# Fitting a helical minibinder to a PadR surface

This site on a transcription regulator PadR N-terminal domain-containing protein from Bacillales posed a problem of mixed chemistry. A binder had to cover a patch of leucine and tyrosine side chains while also accommodating nearby backbone groups and charges of both signs. Every structure described here was modelled, and every effect on binding came from a calculation on the interface rather than from an experiment.

Target sequence: MSIRSQLLKGILDGCVLAVIEKEPVYGYILSKKLQQIGLQEISEGTLYPVLLRLQKNGWIHGEMRPSDSGPSRKYYELTEKGKSALDEITTEWQQIAAPVQLLLKGRSEDA

Starting minibinder, 84 residues: GPLPEASDAEFEEVLRELRTADAEEMFDILFVIHDKKYTAAQLRRLLAAAREKYEKAGGGSETVAFMIERLEELIAEAEAEEAQ

Modelled complex:
Amino acid sequence: MSIRSQLLKGILDGCVLAVIEKEPVYGYILSKKLQQIGLQEISEGTLYPVLLRLQKNGWIHGEMRPSDSGPSRKYYELTEKGKSALDEITTEWQQIAAPVQLLLKGRSEDA
Amino acid sequence: GPLPEASDAEFEEVLRELRTADAEEMFDILFVIHDKKYTAAQLRRLLAAAREKYEKAGGGSETVAFMIERLEELIAEAEAEEAQ
């Protein structure tokens, strides 16, 4: 497991939920949106277990939807449990992110 | 709860989608497969189709390779259950 993958492991569920919260998406579009915000190199092997876990936890629900220009696709939406989970993840991340950034930023200033 | 069993029509639909899917669609098809219970025989037919796609793409598609691995795992699980 790469260092980047280790760092993302604890927050990737929240990142995926946050993307789905903004609009319903299917898996390929989800991958593209994560790339667009700078989370590039997230493989199918990384996203597949996340989506399965979120669905098994009842945090997302998949629904087939018709398309104007192609086959129907399975779109994911947050459930009420998923919205609550995202709120909790967001709150916990906000409490962790600032002190972690302070410590890691300060390393170069001490040298 | 237990996953609903796939009807023959649902299976044939998924098989058709897998055969015609582009690389972008292949990843999403795994989640459609995961929503239903398929027999080992059905899963082996899906695996054969995925392998054919892999060969036609020259063996370079990481998405199709990932799907093949997941189908092999699902087959092992289905065969173990059916042996009960």

The binder's second helix supplied most of the starting interface. Its Phe27, Leu30, Phe31 and His34 covered the patch formed by target Leu47, Tyr48, Leu51 and Leu52. Binder Glu25 and Asp35 formed salt bridges with target Arg73 and Lys74, respectively, while binder Asp28 hydrogen-bonded to the target backbone. From the fourth helix, binder Thr63, Phe66 and Arg70 lay along target Glu44, Gly45 and Tyr48.

Each variant was made by changing the best binder so far, called the template.

## The second helix and its salt bridges

The first variant carried tryptophan in place of Glu25 and serine in place of Phe27, and was predicted to be deleterious. Binder Glu25 had paired with target Arg73, and binder Phe27 had rested against target Gly27, Glu44, Leu47 and Tyr48. The variant could not be placed reliably on the target, perhaps because it gave up both a charge pair and a large nonpolar group.

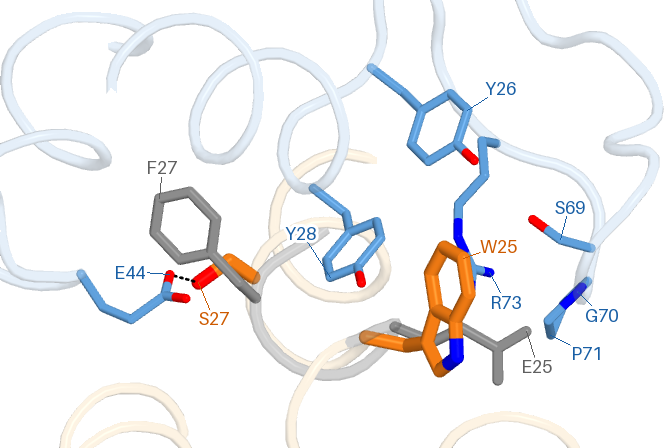
Serine in place of Phe27 and tryptophan in place of Glu25 near target Tyr28, Glu44, Pro71 and Arg73, with old side chains gray, new ones orange and target residues blue. These views use one predicted model apiece and draw its polar contacts as dashes; some don't hold up in repeat predictions, and the text doesn't count them.

Aspartate in place of Glu24, phenylalanine in place of Glu25 and glutamate in place of Asp35 were together predicted to be damaging. The original residues had met target Tyr28, Arg73 and Lys74, respectively, and no dependable model showed what replaced those contacts. Phenylalanine cannot form a salt bridge, though the altered reach of the two acids may also have mattered.

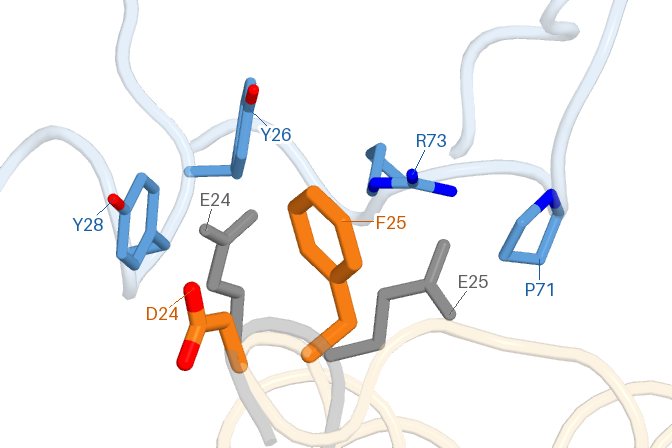
Phenylalanine in place of Glu25 and aspartate in place of Glu24, with target Tyr26, Tyr28, Pro71 and Arg73.

Combining glutamine in place of Leu30 with glutamate in place of Asp35 was predicted to be deleterious. Binder Leu30 had leaned on target Tyr48, and a polar amide may have suited that ring less well. The longer acid might also have fitted target Lys74 poorly, but the bound arrangement was too uncertain to tell.

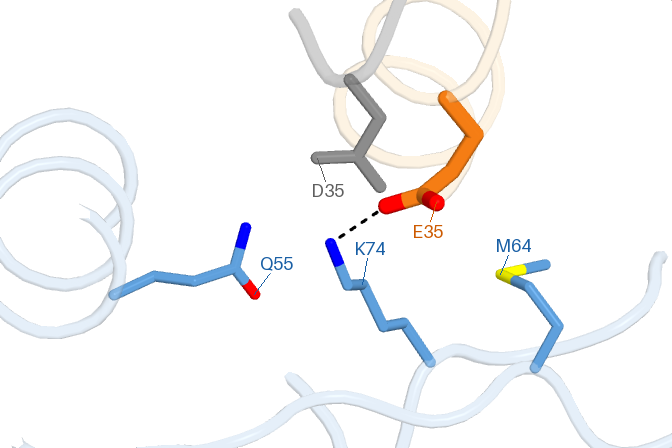
Glutamate in place of Asp35, with target Gln55, Met64 and Lys74.

## The hydrophobic patch and its border

Leucine in place of Phe31, together with tryptophan in place of Phe66, was predicted to be strongly beneficial. Binder Leu31 kept the contacts with target Tyr48 and Leu51 and exchanged target Leu52 for Tyr76, while binder Trp66 covered the same residues as its predecessor. Nearby, binder His34 gained a hydrogen bond to target Tyr48, and binder Val32 reached target Lys74. The smaller leucine may have let the helix settle more favorably, although neither change was tested alone. Both entered the template.

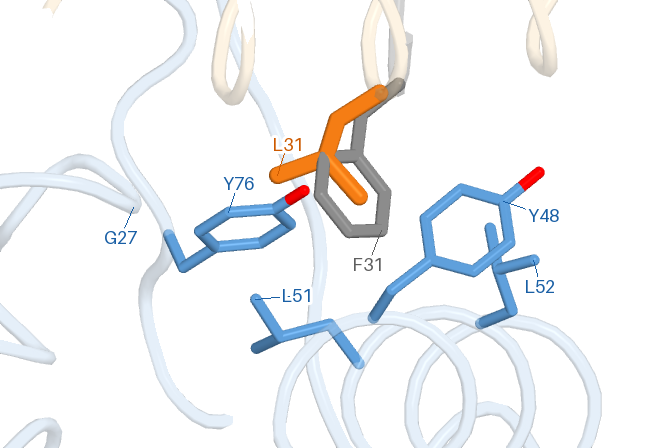
Leucine in place of Phe31, with target Tyr48, Leu51, Leu52 and Tyr76.

The next variant had glutamine in place of Glu24, isoleucine in place of Val32 and threonine in place of Asp35, a set predicted to be severely damaging. In the template, Glu24 touched target Tyr28, Val32 lay against target Met64 and Lys74, and Asp35 both paired with that lysine and hydrogen-bonded to target Gln55. No trustworthy complex emerged, but loss of the aspartate's charge was one plausible cause.

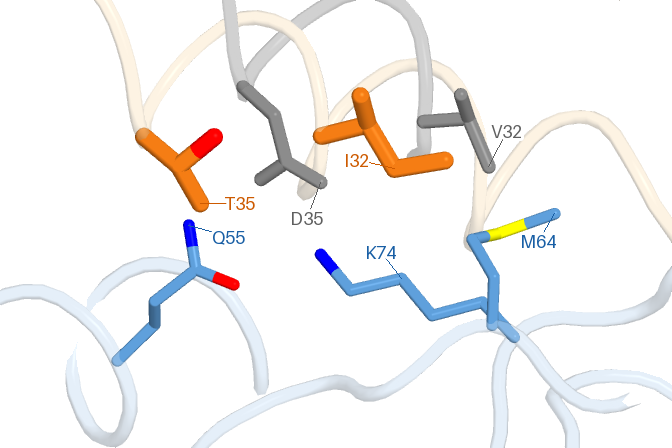
Isoleucine in place of Val32 and threonine in place of Asp35, with target Gln55, Met64 and Lys74.

With phenylalanine in place of both Leu30 and Leu31, the effect was predicted to be strongly deleterious. Both leucines had touched target Tyr48, and the positions of the new rings remained uncertain. Adjacent aromatic groups may have crowded this part of the interface.

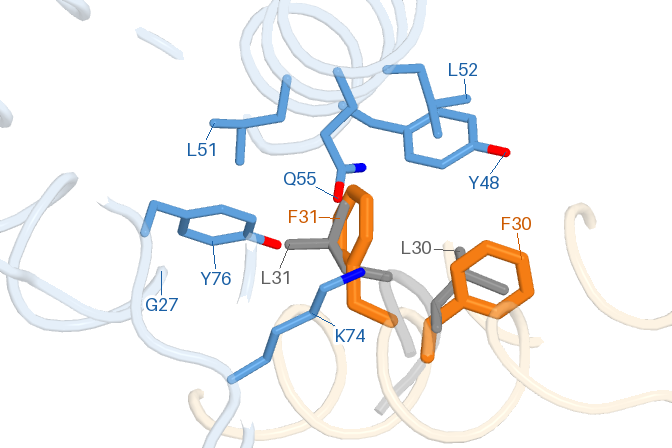
Phenylalanine in place of Leu30 and Leu31, with target Tyr48, Leu51, Leu52 and Tyr76.

Isoleucine in place of Leu31 and leucine in place of Asp35 were predicted to be highly damaging. The binder no longer had a well-defined position on the target. Leucine could not reproduce the aspartate's polar bonds to target Gln55 and Lys74, and isoleucine, which branches close to the backbone, may have fitted less well against target Leu51 and Tyr76.

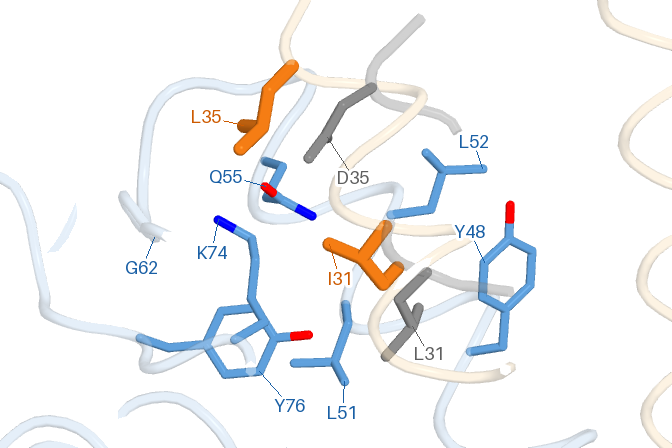
Isoleucine in place of Leu31 and leucine in place of Asp35, with target Leu51, Gln55, Lys74 and Tyr76.

A variant with aspartate in place of Glu25, asparagine in place of His34 and proline in place of Asp35 was predicted to be strongly deleterious. Binder Asp25 preserved the salt bridge to target Arg73, but binder Asn34 and Pro35 made no lasting contact, giving up the side-chain bonds to target Tyr48, Gln55 and Lys74. Binder Val32 also left that lysine, and a new hydrogen bond to it from the backbone of binder Leu31 did not compensate. Proline may additionally have distorted the helix.

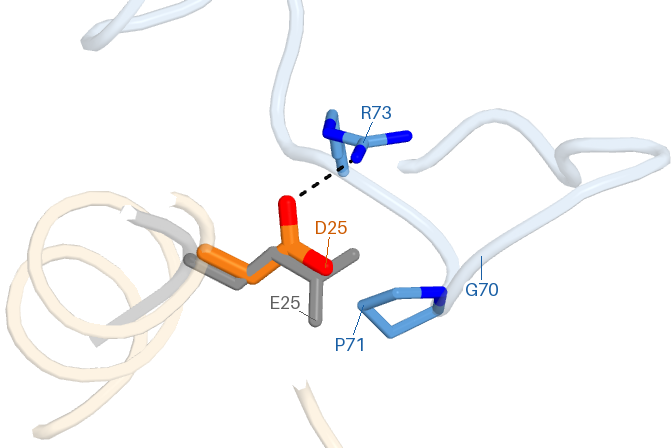
Aspartate in place of Glu25, with target Gly70, Pro71 and Arg73.

Methionine in place of both Leu31 and His34 was predicted to be severely damaging. Binder Met31 failed to reach target Tyr76, and binder Met34 touched target Tyr48 without the histidine's hydrogen bond or its contact with target Leu52. Binder Val32 and Asp35 also lost their links to target Lys74 and Gln55, respectively. Flexible, nonpolar bulk was apparently no substitute for specific shape and hydrogen bonding.

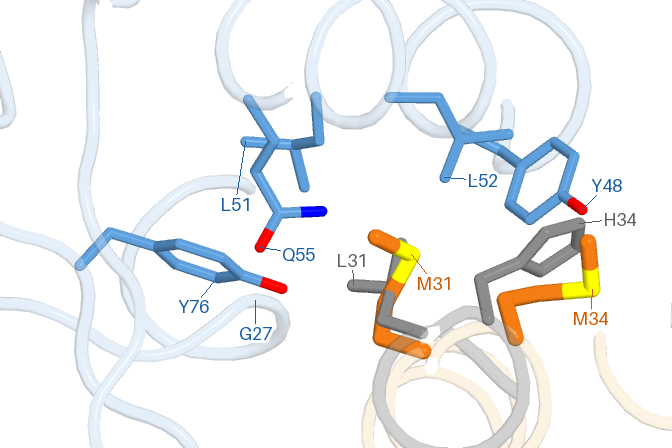
Methionine in place of Leu31 and His34, with target Tyr48, Leu51, Leu52 and Tyr76.

Glutamate in place of His34, paired with glutamine in place of Arg70, was predicted to be neutral, and the template was kept. Binder Glu34 retained both the hydrogen bond to target Tyr48 and the contact with target Leu52, suggesting that these interactions mattered more than the histidine ring itself. Binder Gln70 only grazed target Tyr48, and binder Val32 lost target Lys74, with no evident net cost.

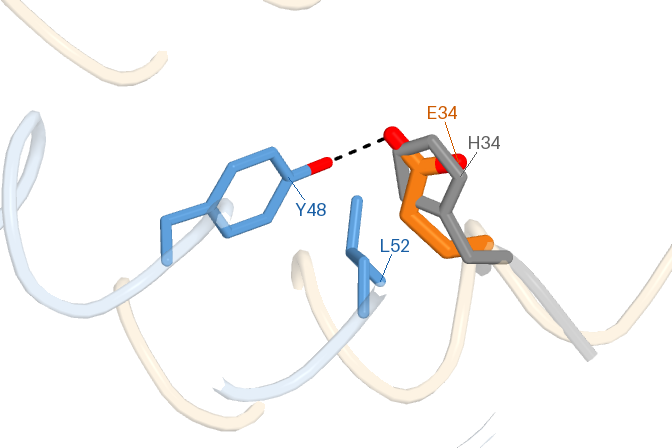
Glutamate in place of His34, with target Tyr48 and Leu52.

## The flanking helices and the central contacts

Asparagine in place of Glu17 and serine in place of Thr63 were predicted to be advantageous. In the binder's first helix, Glu17 had brushed target Pro71 and Ser72, whereas Asn17 brushed only the proline. Binder Ser63 did not maintain the threonine's hydrogen bond to target Glu44. These contacts did not explain the gain. Both changes were carried forward.

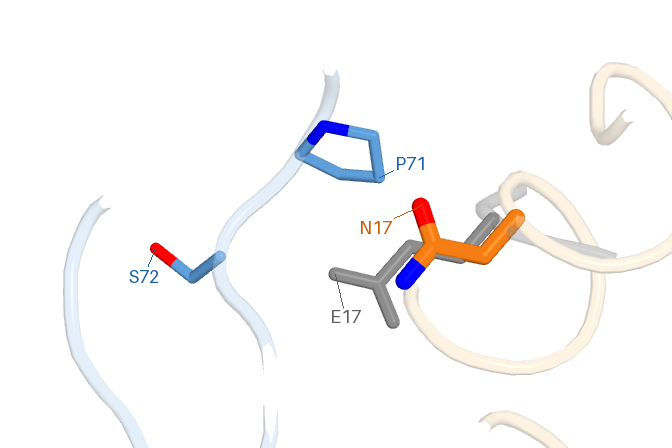
Asparagine in place of Glu17, with target Pro71 and Ser72.

The pairing of leucine in place of Asp28 with isoleucine in place of Trp66 was predicted to be highly deleterious. Binder Asp28 had hydrogen-bonded to the backbone of target Gly27 and Tyr28, and binder Trp66 had covered target Gly45 and Tyr48. The variant yielded no reliable complex. A leucine side chain cannot form hydrogen bonds, so it may have left those backbone groups without a partner.

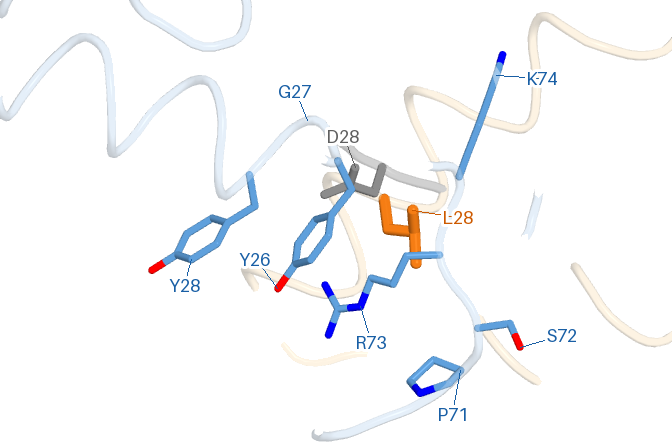
Leucine in place of Asp28, with the variant overlaid on the earlier design's pose, near target Tyr26, Gly27, Tyr28 and Arg73.

Phenylalanine in place of both Leu31 and His34 was predicted to be strongly damaging. Binder Leu31 had fitted against target Leu51 and Tyr76, while binder His34 had bonded to target Tyr48. The new contacts could not be established, but added bulk and the loss of that hydrogen bond were both possible causes.

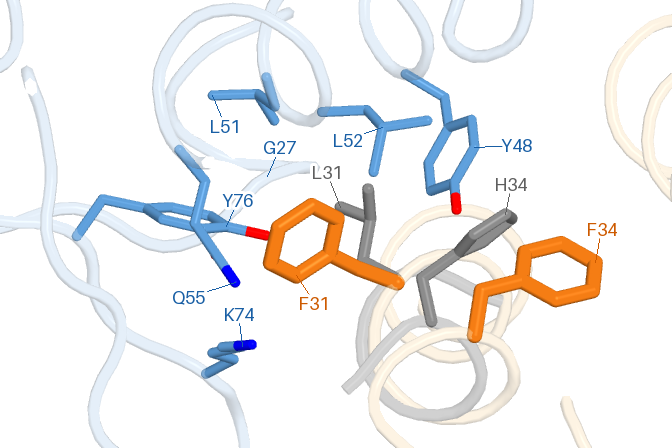
Phenylalanine in place of Leu31 and His34, with target Tyr48, Leu51, Leu52 and Tyr76.

Another variant, with asparagine in place of Phe27 and alanine in place of Leu31, was predicted to be severely deleterious. Between them, the original side chains had covered target Leu47, Tyr48, Leu51 and Tyr76. An amide and a methyl group probably offered too little nonpolar surface, consistent with the lack of a convincing bound model.

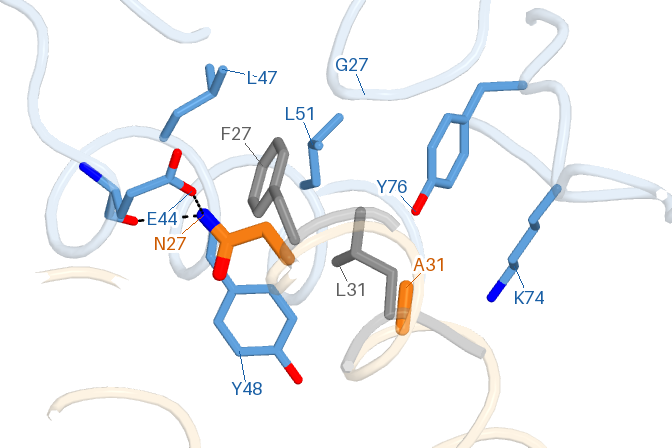
Asparagine in place of Phe27 and alanine in place of Leu31, with target Leu47, Tyr48, Leu51 and Tyr76.

## The surface around target Tyr28 and Glu44

Isoleucine in place of Phe27 and arginine in place of Ser63 were predicted to be tolerated, with no clear gain, so the template stayed as it was. Binder Ile27 kept target Glu44, Leu47 and Tyr48 but lost target Gly27 and Leu51, and binder Asp35 lost its bond to target Gln55. Meanwhile, binder Arg63 formed a salt bridge with target Glu44, and binder Leu31 picked up target Tyr48 and Leu52. Gains and losses may have cancelled.

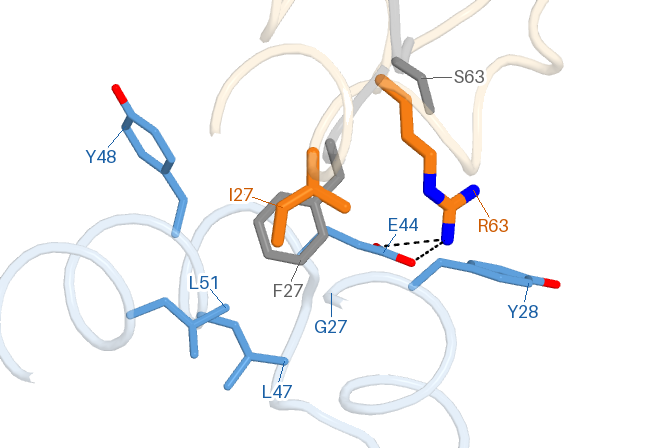
Isoleucine in place of Phe27 and arginine in place of Ser63, with target Glu44, Leu47, Tyr48 and Leu51.

Together, aspartate in place of Glu24, arginine in place of Glu25 and tyrosine in place of Phe27 were predicted to be highly damaging. Binder Asp24 lost the hydrogen bond to target Tyr28. Binder Arg25 bonded to the backbone of target Ser69, Pro71 and Ser72, but set a positive charge beside target Arg73. Binder Tyr27 lay against target Glu44 and Gly45, off the hydrophobic patch, and binder Asp28 traded its backbone bonds for a salt bridge to target Arg73, approaching the like charge of target Glu44. The new polar contacts apparently could not repay the disruption at the center.

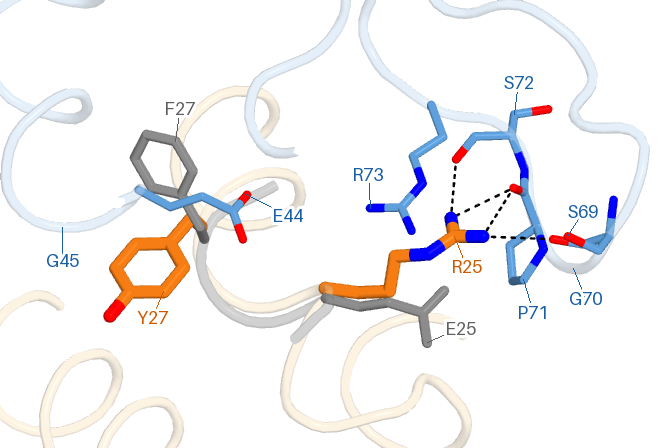
Tyrosine in place of Phe27 and arginine in place of Glu25, with target Glu44, Gly45, Ser69, Pro71 and Arg73.

Arginine in place of Glu24, leucine in place of Trp66 and isoleucine in place of Arg70 were jointly predicted to be beneficial. Binder Arg24 rested on target Tyr28 without the former hydrogen bond. Binder Leu66 covered target Glu44 and Gly45, leaving target Tyr48, which binder Ile70 still touched. Binder Ser63 gained a hydrogen bond to target Glu44, and binder Asn17 and Glu25 settled against target Pro71, although binder Val32 lost target Lys74. The smaller side chains on the fourth helix may have allowed a closer fit, but no change could be credited alone. All three joined the template.

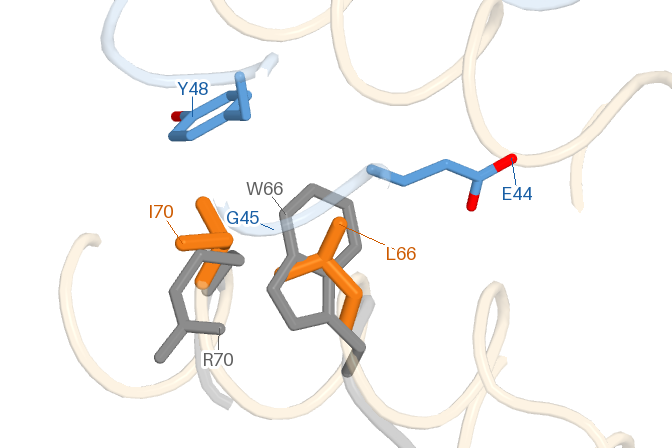
Leucine in place of Trp66 and isoleucine in place of Arg70, with target Glu44, Gly45 and Tyr48.

Aspartate in place of Asn17, combined with lysine in place of Phe27, was predicted to be strongly deleterious. Binder Asn17 had touched only target Pro71, whereas binder Phe27 had reached across target Leu47, Tyr48 and Leu51. The variant's placement was unresolved, but the cost of burying a charge in that patch seemed the likelier explanation.

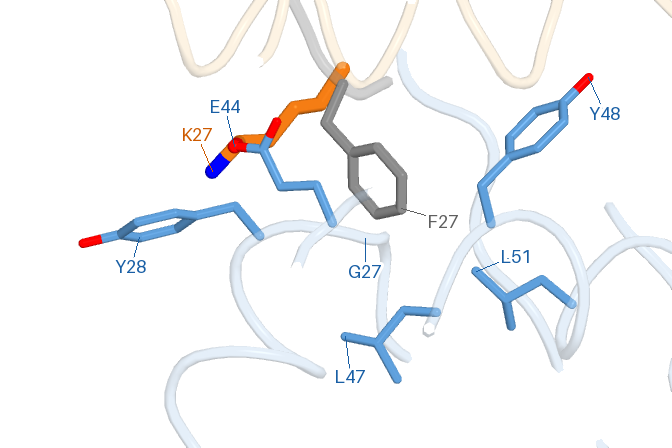
Lysine in place of Phe27, with target Glu44, Leu47, Tyr48 and Leu51.

## The interface as a whole

The best design was the last template, which differed from the start by Asn17, Arg24, Leu31, Ser63, Leu66 and Ile70. Together these changes were predicted to be strongly advantageous, and the interface was modelled with confidence.

Final sequence: GPLPEASDAEFEEVLRNLRTADAREMFDILLVIHDKKYTAAQLRRLLAAAREKYEKAGGGSESVALMIEILEELIAEAEAEEAQ

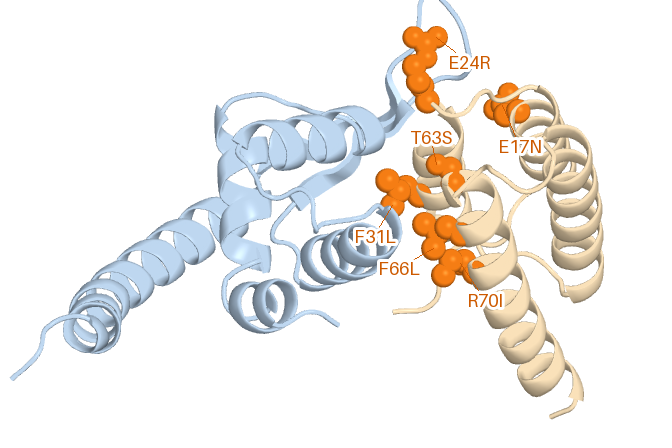
The whole final complex, with the target pale blue, the binder pale orange and side chains that differ from the start as orange spheres.

Because every variant combined changes, the preferences of single positions remained inferences. At the center, the predictions favored a sizeable nonpolar side chain at binder position 27 (phenylalanine, or isoleucine when accompanied by binder Arg63) and leucines at 30 and 31. Binder position 34 suited histidine or glutamate, each able to hydrogen-bond to target Tyr48 while touching target Leu52.

Around this core, they favored acids on the binder: Glu25 facing target Arg73, Asp28 facing the backbone of target Gly27 and Tyr28, and Asp35 facing target Gln55 and Lys74. The binder's rim, at 17, 24, 63, 66 and 70, was more permissive, and the best combination had aliphatic side chains at 66 and 70. The predictions argued against polar or charged groups at binder position 27, added aromatic bulk at 30, 31 and 34, and removing or reversing the negative charges at 25, 28 and 35.